A tryptophan on a β-strand of the target, a bacterial BrnT family toxin, was the landmark of a site that also held a cluster of phenylalanines and several acidic side chains. All structures and binding outcomes described here were predicted by computation, and none was measured in an assay.

Target sequence: MTFTWDTWKNRKNIRKHGISFQEAALVFEDRCLWNRYDPSHSINEDRYIVVGNARGRILYVVFTEPDQVPSDTIRIISARRANKREKEDYYGNGTVYPGNPS

Starting design, a 90-residue minibinder: MEISYRVYPSGDGLLRIVIILRDDRGNPVEFNILVEAEEAETVISLLEGDSPESRELRREFAKIYRERESPFFAFRLFRALRRILRRLRR

Backbone model:
């Protein structure tokens, strides 16, 4: 699994959200992540959303899989903390996992 | 390996599908997707059906399931499903 991103977008994301794309990449290893297609922003390429745990924070990460590179390449576009409903979707399936919806 | 699923409302016209993979020892592994209602019908049809795409999905899930201790396990399951869905969206 290879991660790529625009360095300028990474710096902007750190300033705006306090989250680096290096940290956001950790979400992809989360066994409890959820994922969806983002049709509202999939104009020139398919964009997807993953929500998952990175070092104890639940992050909302927007990404794409570029068609012109190896198929295991992920390009991170943005990352922020998940909102209340996104966390509820994340923890709502956790009743079967050892995760902790307190 | 057996596949089952459950469907829950999520909001804003989205459905949460919990897909359950179970080996012959009965240990479940679950993963979730959020999809629009129209795409949910396609996902359910893939999980329940016997089309070439349904058979491909089961083969890919079985392959990934055998490596469930490896990194990116849940994401690899989603990616396999998304690749098939992308072809069907055409």
């Amino acid at each position: 699994m290879t991660f790529t991103w625009d360095t300028w977008k990474n710096r902007k994301n750190i300033r705006k959200h306090g989250i680096s794309f290096q940290e956001a990449a950790l979400v992809f290893e989360d066994r409890c992540l959820w994922n969806r297609y983002d049709p509202s922003h999939s104009i020139n390429e398919d964009r997807y959303i993953v929500v998952g745990n990175a070092r104890g924070r639940i992050l909302y990460v927007v990404f794409t899989e570029p068609d012109q590179v190896p198929s295991d390449t992920i390009r991170i576009i943005s990352a922020r903390r998940a909102n209340k409903r996104e966390k509820e979707d994340y923890y709502g399936n956790g009743t079967v996992y050892p995760g902790n919806p307190s | 390996m057996e596949i089952s699923y459950r469907v829950y409302p999520s909001g804003d016209g989205l459905l949460r599908i919990v897909i359950i993979l179970r080996d012959d020892r009965g240990n479940p592994v679950e993963f979730n997707i959020l999809v629009e209602a129209e795409e949910a019908e396609t996902v359910i049809s893939l999980l329940e059906g016997d089309s070439p795409e349904s058979r491909e999905l089961r083969r890919e899930f079985a392959k990934i399931y055998r490596e469930r201790e490896s990194p990116f396990f849940a994401f690899r399951l989603f990616r396999a499903l998304r690749r098939i869905l992308r072809r069907l969206r055409r």

The binder's third strand met the target strand carrying Trp34, making a backbone hydrogen bond with target Asn35. Its third helix and the preceding loop lay across the neighbouring surface. Each round tested one binder substitution against the current lead, initially the starting design.

## Round 1: Ala74→Leu

Binder Ala74, in the third helix, rested against target Arg31 and Leu33. With leucine there, the design ranked far lower. Leu74 kept those neighbours and reached target Cys32, but binder Ser10 lost its hydrogen bond to target Asp89. The space may have been too tight for leucine without shifting the binder.

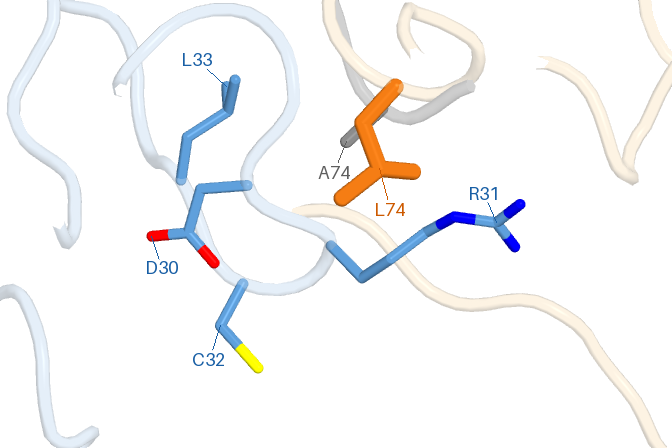
Ala74→Leu beside target Arg31, Cys32 and Leu33, with the old side chain gray, the new one orange and target residues blue. Throughout, dashed lines are the polar contacts of just the one model drawn; the text goes by what most predictions agree on, which may be fewer bonds.

## Round 2: Glu30→Ala

Glu30, on the binder's third strand, only grazed target Arg31. Alanine left the ranking essentially unchanged and was not kept. Ala30 lay against target Tyr97, while binder Asn32 lost its hydrogen bond to target Asn93 and binder Arg89 its salt bridge to target Asp46. The gain and losses may have cancelled.

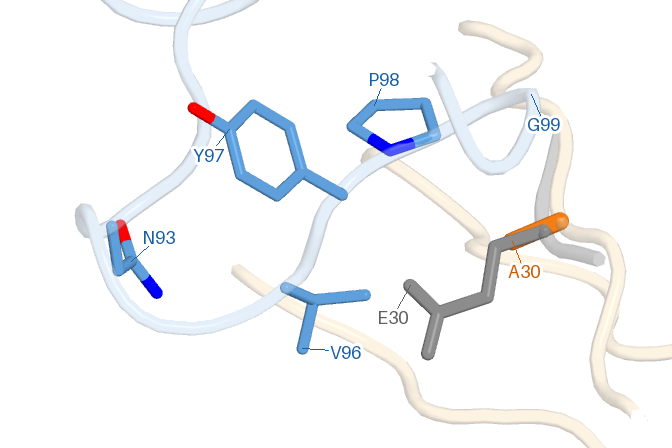
Glu30→Ala with target Asn93, Val96 and Tyr97.

## Round 3: Phe75→Glu

From the third helix, binder Phe75 nestled among target Met1, Phe28, Phe63 and Ile74. The calculation disfavored glutamate. Glu75 retained only Phe28 and Ile74, although the binder's third strand gained backbone hydrogen bonds to the target. Placing a charge among nonpolar side chains probably added a desolvation cost to the lost packing.

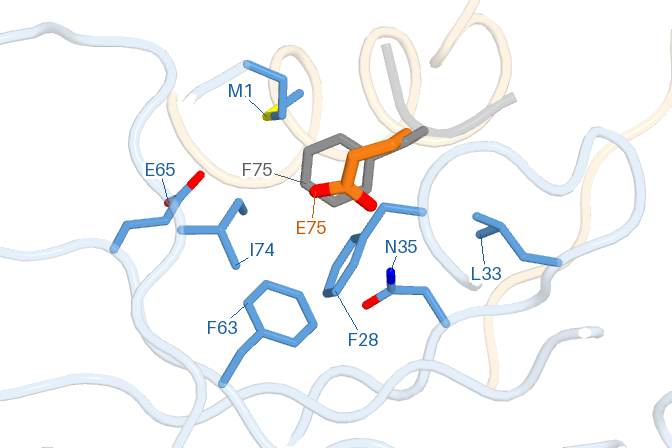
Phe75→Glu among target Met1, Phe28, Phe63 and Ile74.

## Round 4: Glu36→Asp

Binder Glu36, on the third strand, brushed target Pro39. The aspartate variant ranked about level with the current lead, which stayed in place. Asp36 had no lasting contact with the target, suggesting that the touch on the proline had mattered little.

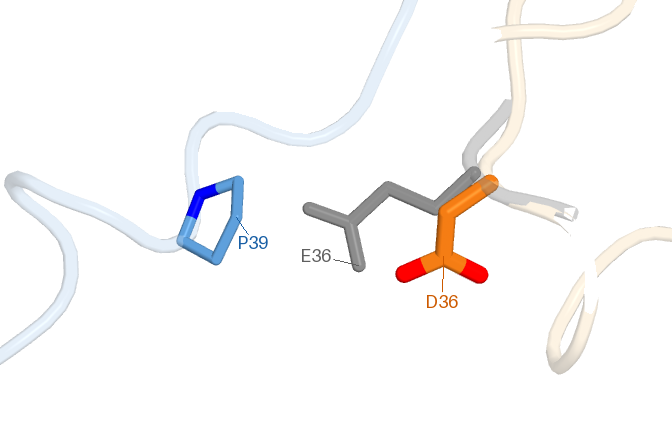
Glu36→Asp near target Pro39.

## Round 5: Phe73→Pro

Phe73, early in the binder's third helix, leaned on target Arg31. Proline underperformed in silico by a wide margin. It still touched Arg31, but contacts disappeared between binder Asn32 and target Asn93, binder Leu34 and target Asp89, and binder Arg82 and target Phe63. Such scattered losses suggested that proline's constrained backbone had altered how the binder sat.

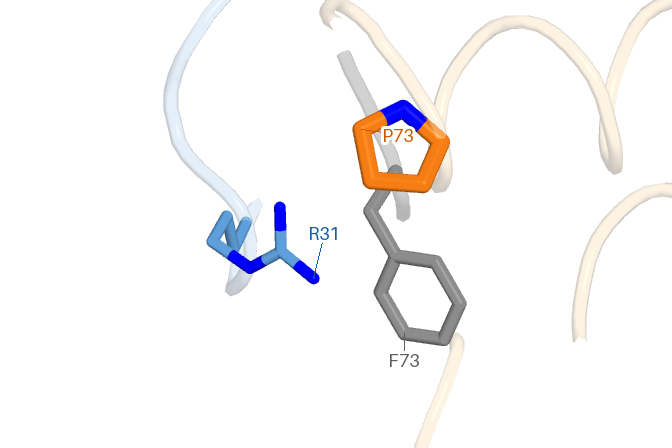
Phe73→Pro beside target Arg31.

## Round 6: Phe75→Ile

Isoleucine replaced the binder ring that contacted target Met1, Phe28, Phe63 and Ile74. This design was expected to be a weaker binder. Ile75 reached only Phe28, and binder Arg82, Arg83 and Arg89 each lost a contact farther along the helix. Hydrophobicity alone apparently could not replace the ring's reach and flat shape.

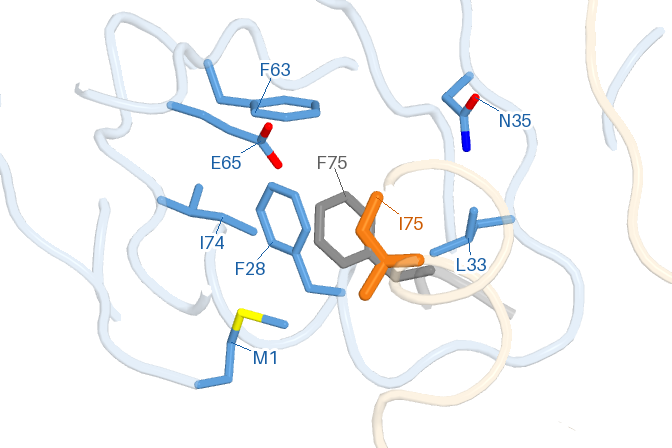
Phe75→Ile with target Met1, Phe28, Phe63 and Ile74.

## Round 7: Leu34→Ile

Leu34, on the binder's third strand, lay against target Trp34, Arg36 and Asp89 and shared a backbone hydrogen bond with target Asn35. The isoleucine variant ranked higher and became the current lead. Ile34 preserved all these contacts. Elsewhere, binder Arg16 gained a salt bridge to target Asp89, and binder Arg82 left target Phe63. Isoleucine branches at its β-carbon, which suits strands, so it may have steadied the pairing with the target.

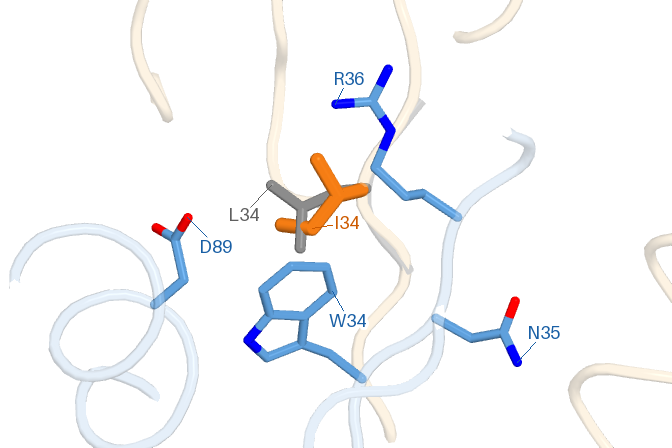
Leu34→Ile against target Trp34, Asn35, Arg36 and Asp89.

## Round 8: Glu69→Asp

Binder Glu69, in the loop before the third helix, made glancing contact with target Arg31. The calculation had no clear preference between glutamate and aspartate, so glutamate stayed. Asp69 found no regular partner, consistent with a peripheral position.

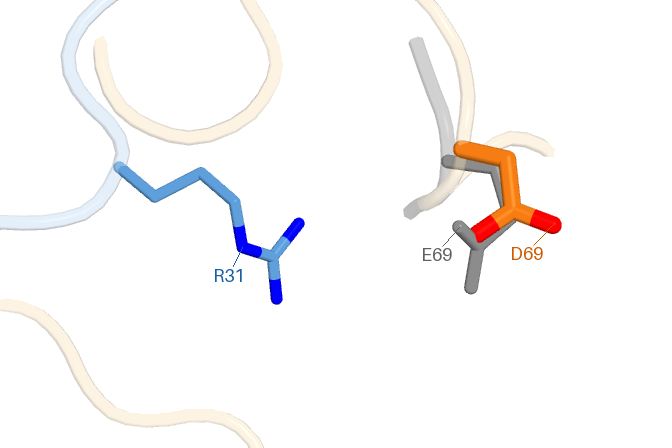
Glu69→Asp near target Arg31.

## Round 9: Phe75→Val

Valine took the place of binder Phe75 amid target Met1, Phe28, Phe63 and Ile74. The design ranked lower than the current lead. Val75 touched only Phe28. Binder Arg79 picked up contacts with target Asp72 and Thr73, but salt bridges from binder Asp12 to target Arg85 and binder Arg16 to target Asp89 vanished. Like glutamate and isoleucine, valine seemed unable to span the nonpolar patch.

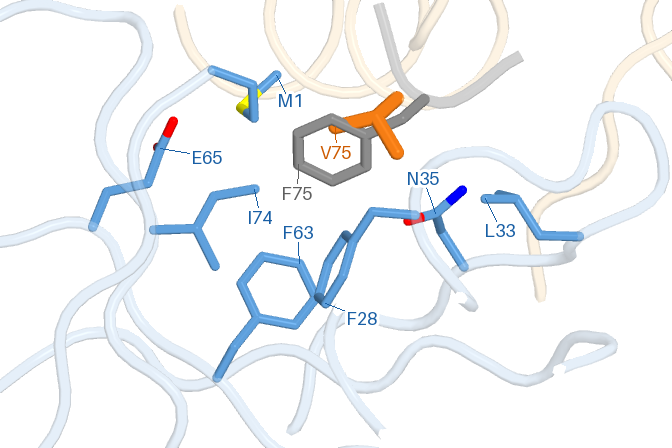
Phe75→Val among target Met1, Phe28, Phe63 and Ile74.

## Round 10: Arg82→Gln

In the current lead, Arg82 of the binder's third helix rested on target Tyr48. Glutamine outperformed it in silico and was carried forward alongside Ile34. Gln82 kept the tyrosine contact, and binder Glu36 formed a salt bridge with target Arg36. A shorter, neutral side chain may have been easier to accommodate, though the local contacts did not explain the gain.

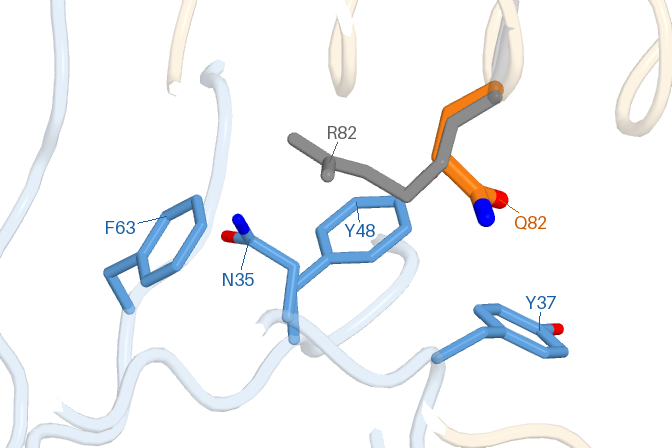
Arg82→Gln with target Asn35, Tyr37, Tyr48 and Phe63.

## Round 11: Ile34→Phe

Binder Ile34 paired with the backbone of target Asn35 and touched target Trp34, Arg36 and Asp89. Phenylalanine was disfavored by the calculation. It held the same partners, and new contacts appeared elsewhere, including a salt bridge from binder Arg83 to target Glu65. However, binder Ser10 and Arg16 both lost their hold on target Asp89, perhaps because the larger ring crowded that polar cluster.

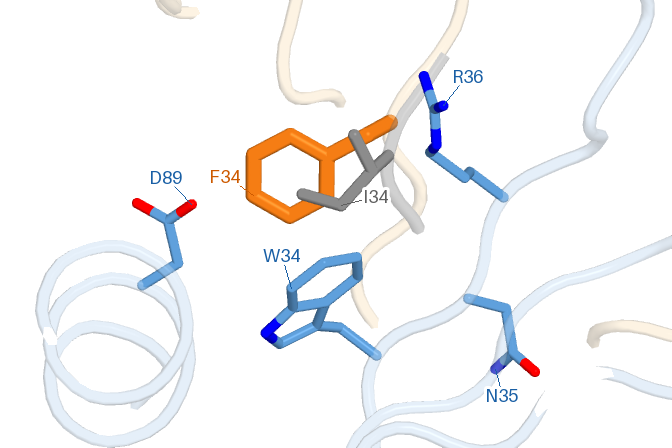
Ile34→Phe against target Trp34, Asn35, Arg36 and Asp89.

## Round 12: Pro28→Thr

Pro28, on the binder's third strand, had no persistent contact with the target. Threonine made no appreciable difference to the ranking and was not retained. It too stayed clear of the target, which probably explained the tolerance.

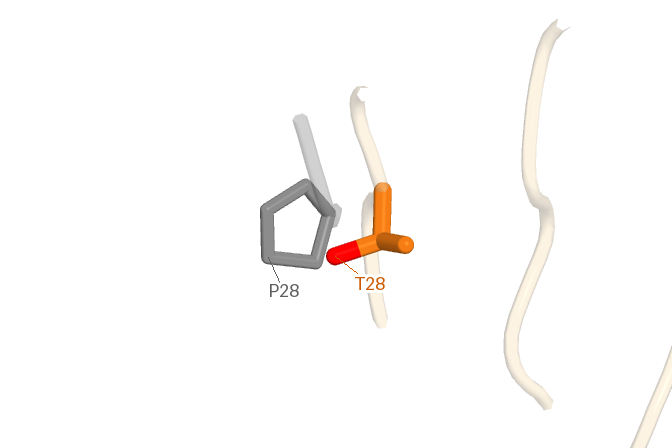
Pro28→Thr, with no target residue near enough to be drawn.

## Round 13: Arg16→Lys

Arg16, on the binder's second strand, lay against target Asp89 and formed a salt bridge with it. Lysine ranked about the same, leaving the current lead unchanged. Lys16 instead hydrogen-bonded to that aspartate's backbone, and binder Asn32 gained a backbone hydrogen bond with target Asn35. Either these bonds compensated or the salt bridge had contributed little.

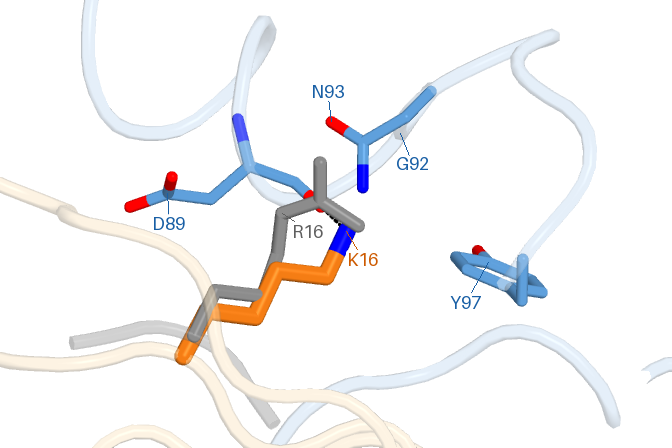
Arg16→Lys near target Asp89, Gly92, Asn93 and Tyr97.

## Round 14: Phe72→Tyr

Binder Phe72, in the loop just before the third helix, covered target Met1, Phe3, Phe28 and Glu29. Tyrosine performed comparably in silico and was not adopted. Tyr72 kept that packing and added a hydrogen bond to Glu29, while binder Arg86 gained a salt bridge to target Glu65. The ring seemed to matter most, with the new polar contacts perhaps only replacing bonds to water.

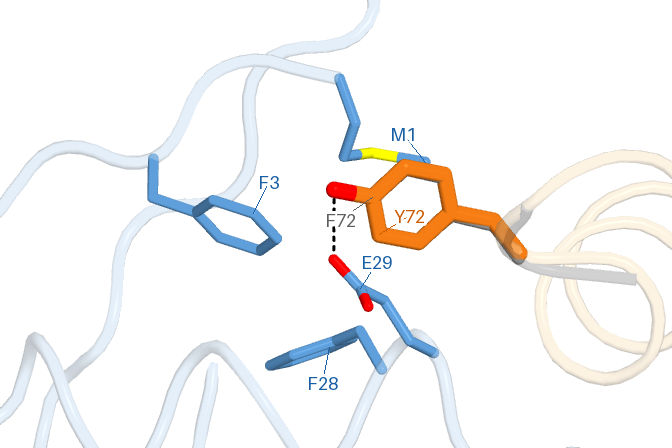
Phe72→Tyr with target Met1, Phe3, Phe28 and Glu29.

## Round 15: Phe72→Ile

The same binder ring, lying on target Met1, Phe3, Phe28 and Glu29, was exchanged for isoleucine. A weaker binder was predicted. Ile72 contacted only Met1, although binder Pro71 now touched target Glu29. The smaller, branched side chain apparently could not cover the surface that either aromatic ring had.

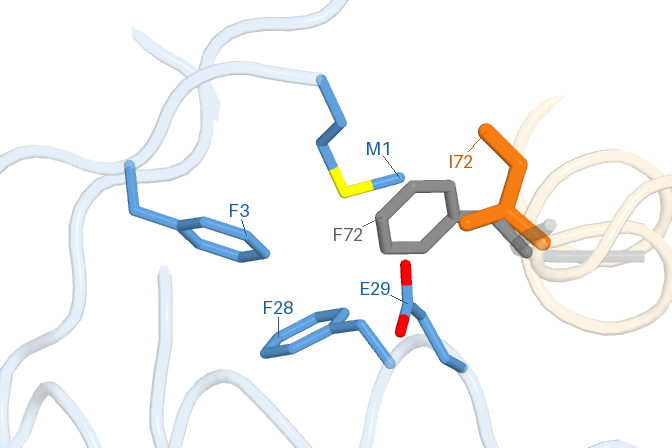
Phe72→Ile beside target Met1, Phe3, Phe28 and Glu29.

## Round 16: Ser10→Asp

Ser10, on the binder's first strand, hydrogen-bonded to target Asp89 and, through its backbone, to target Arg85. The aspartate variant underperformed the current lead in silico. Asp10 kept the backbone bond but brought a negative charge close to Asp89 in place of serine's hydrogen bond. That exchange likely outweighed a new backbone bond between binder Asn32 and target Asn35.

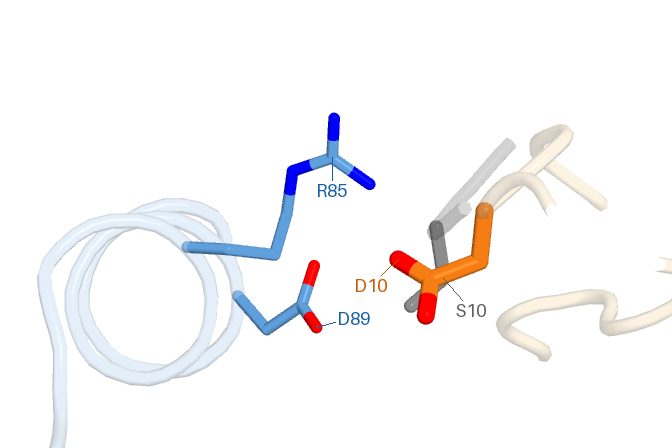
Ser10→Asp near target Arg85 and Asp89.

## The final design and what the predictions favored

The best design came from round 10, carried Leu34→Ile and Arg82→Gln, and ranked far higher than the start. Its interface was predicted with confidence.

Final sequence: MEISYRVYPSGDGLLRIVIILRDDRGNPVEFNIIVEAEEAETVISLLEGDSPESRELRREFAKIYRERESPFFAFRLFRALQRILRRLRR

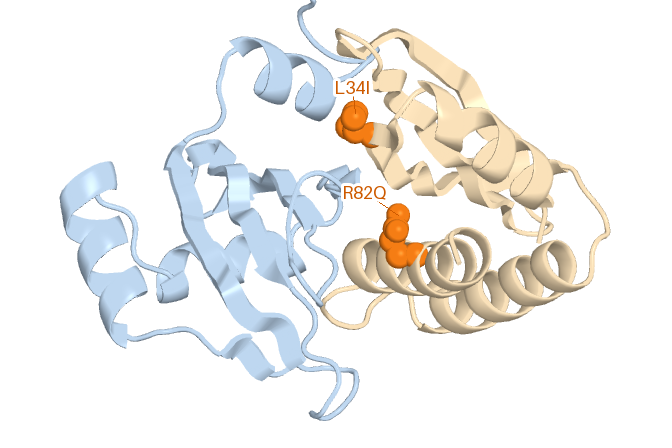
The final complex, with the target pale blue, the binder pale orange and the side chains from Leu34→Ile and Arg82→Gln as orange spheres.

Against this target, the predictions favored aromatic rings over the nonpolar surface around target Phe28: phenylalanine at binder position 75, and phenylalanine or tyrosine at 72. Between them, binder Phe73 was strongly preferred to proline, and the small Ala74 to leucine. On the strand facing target Trp34, isoleucine suited binder position 34 better than leucine or phenylalanine.

Among the polar positions, the calculation preferred neutral glutamine to arginine at binder position 82, beside target Tyr48. Near target Asp89, it favored a hydrogen-bonding serine at binder position 10 and accepted arginine or lysine at 16. Binder Arg79 formed a salt bridge with target Glu65, and binder Arg86 with target Asp46 and Asp67, though neither arginine was varied. The substitutions tried at binder positions 28, 30, 36 and 69 made little difference.

The predictions argued against smaller, non-aromatic side chains at binder positions 72 and 75, proline at 73, added bulk at 34 or 74, and a negative charge facing target Asp89.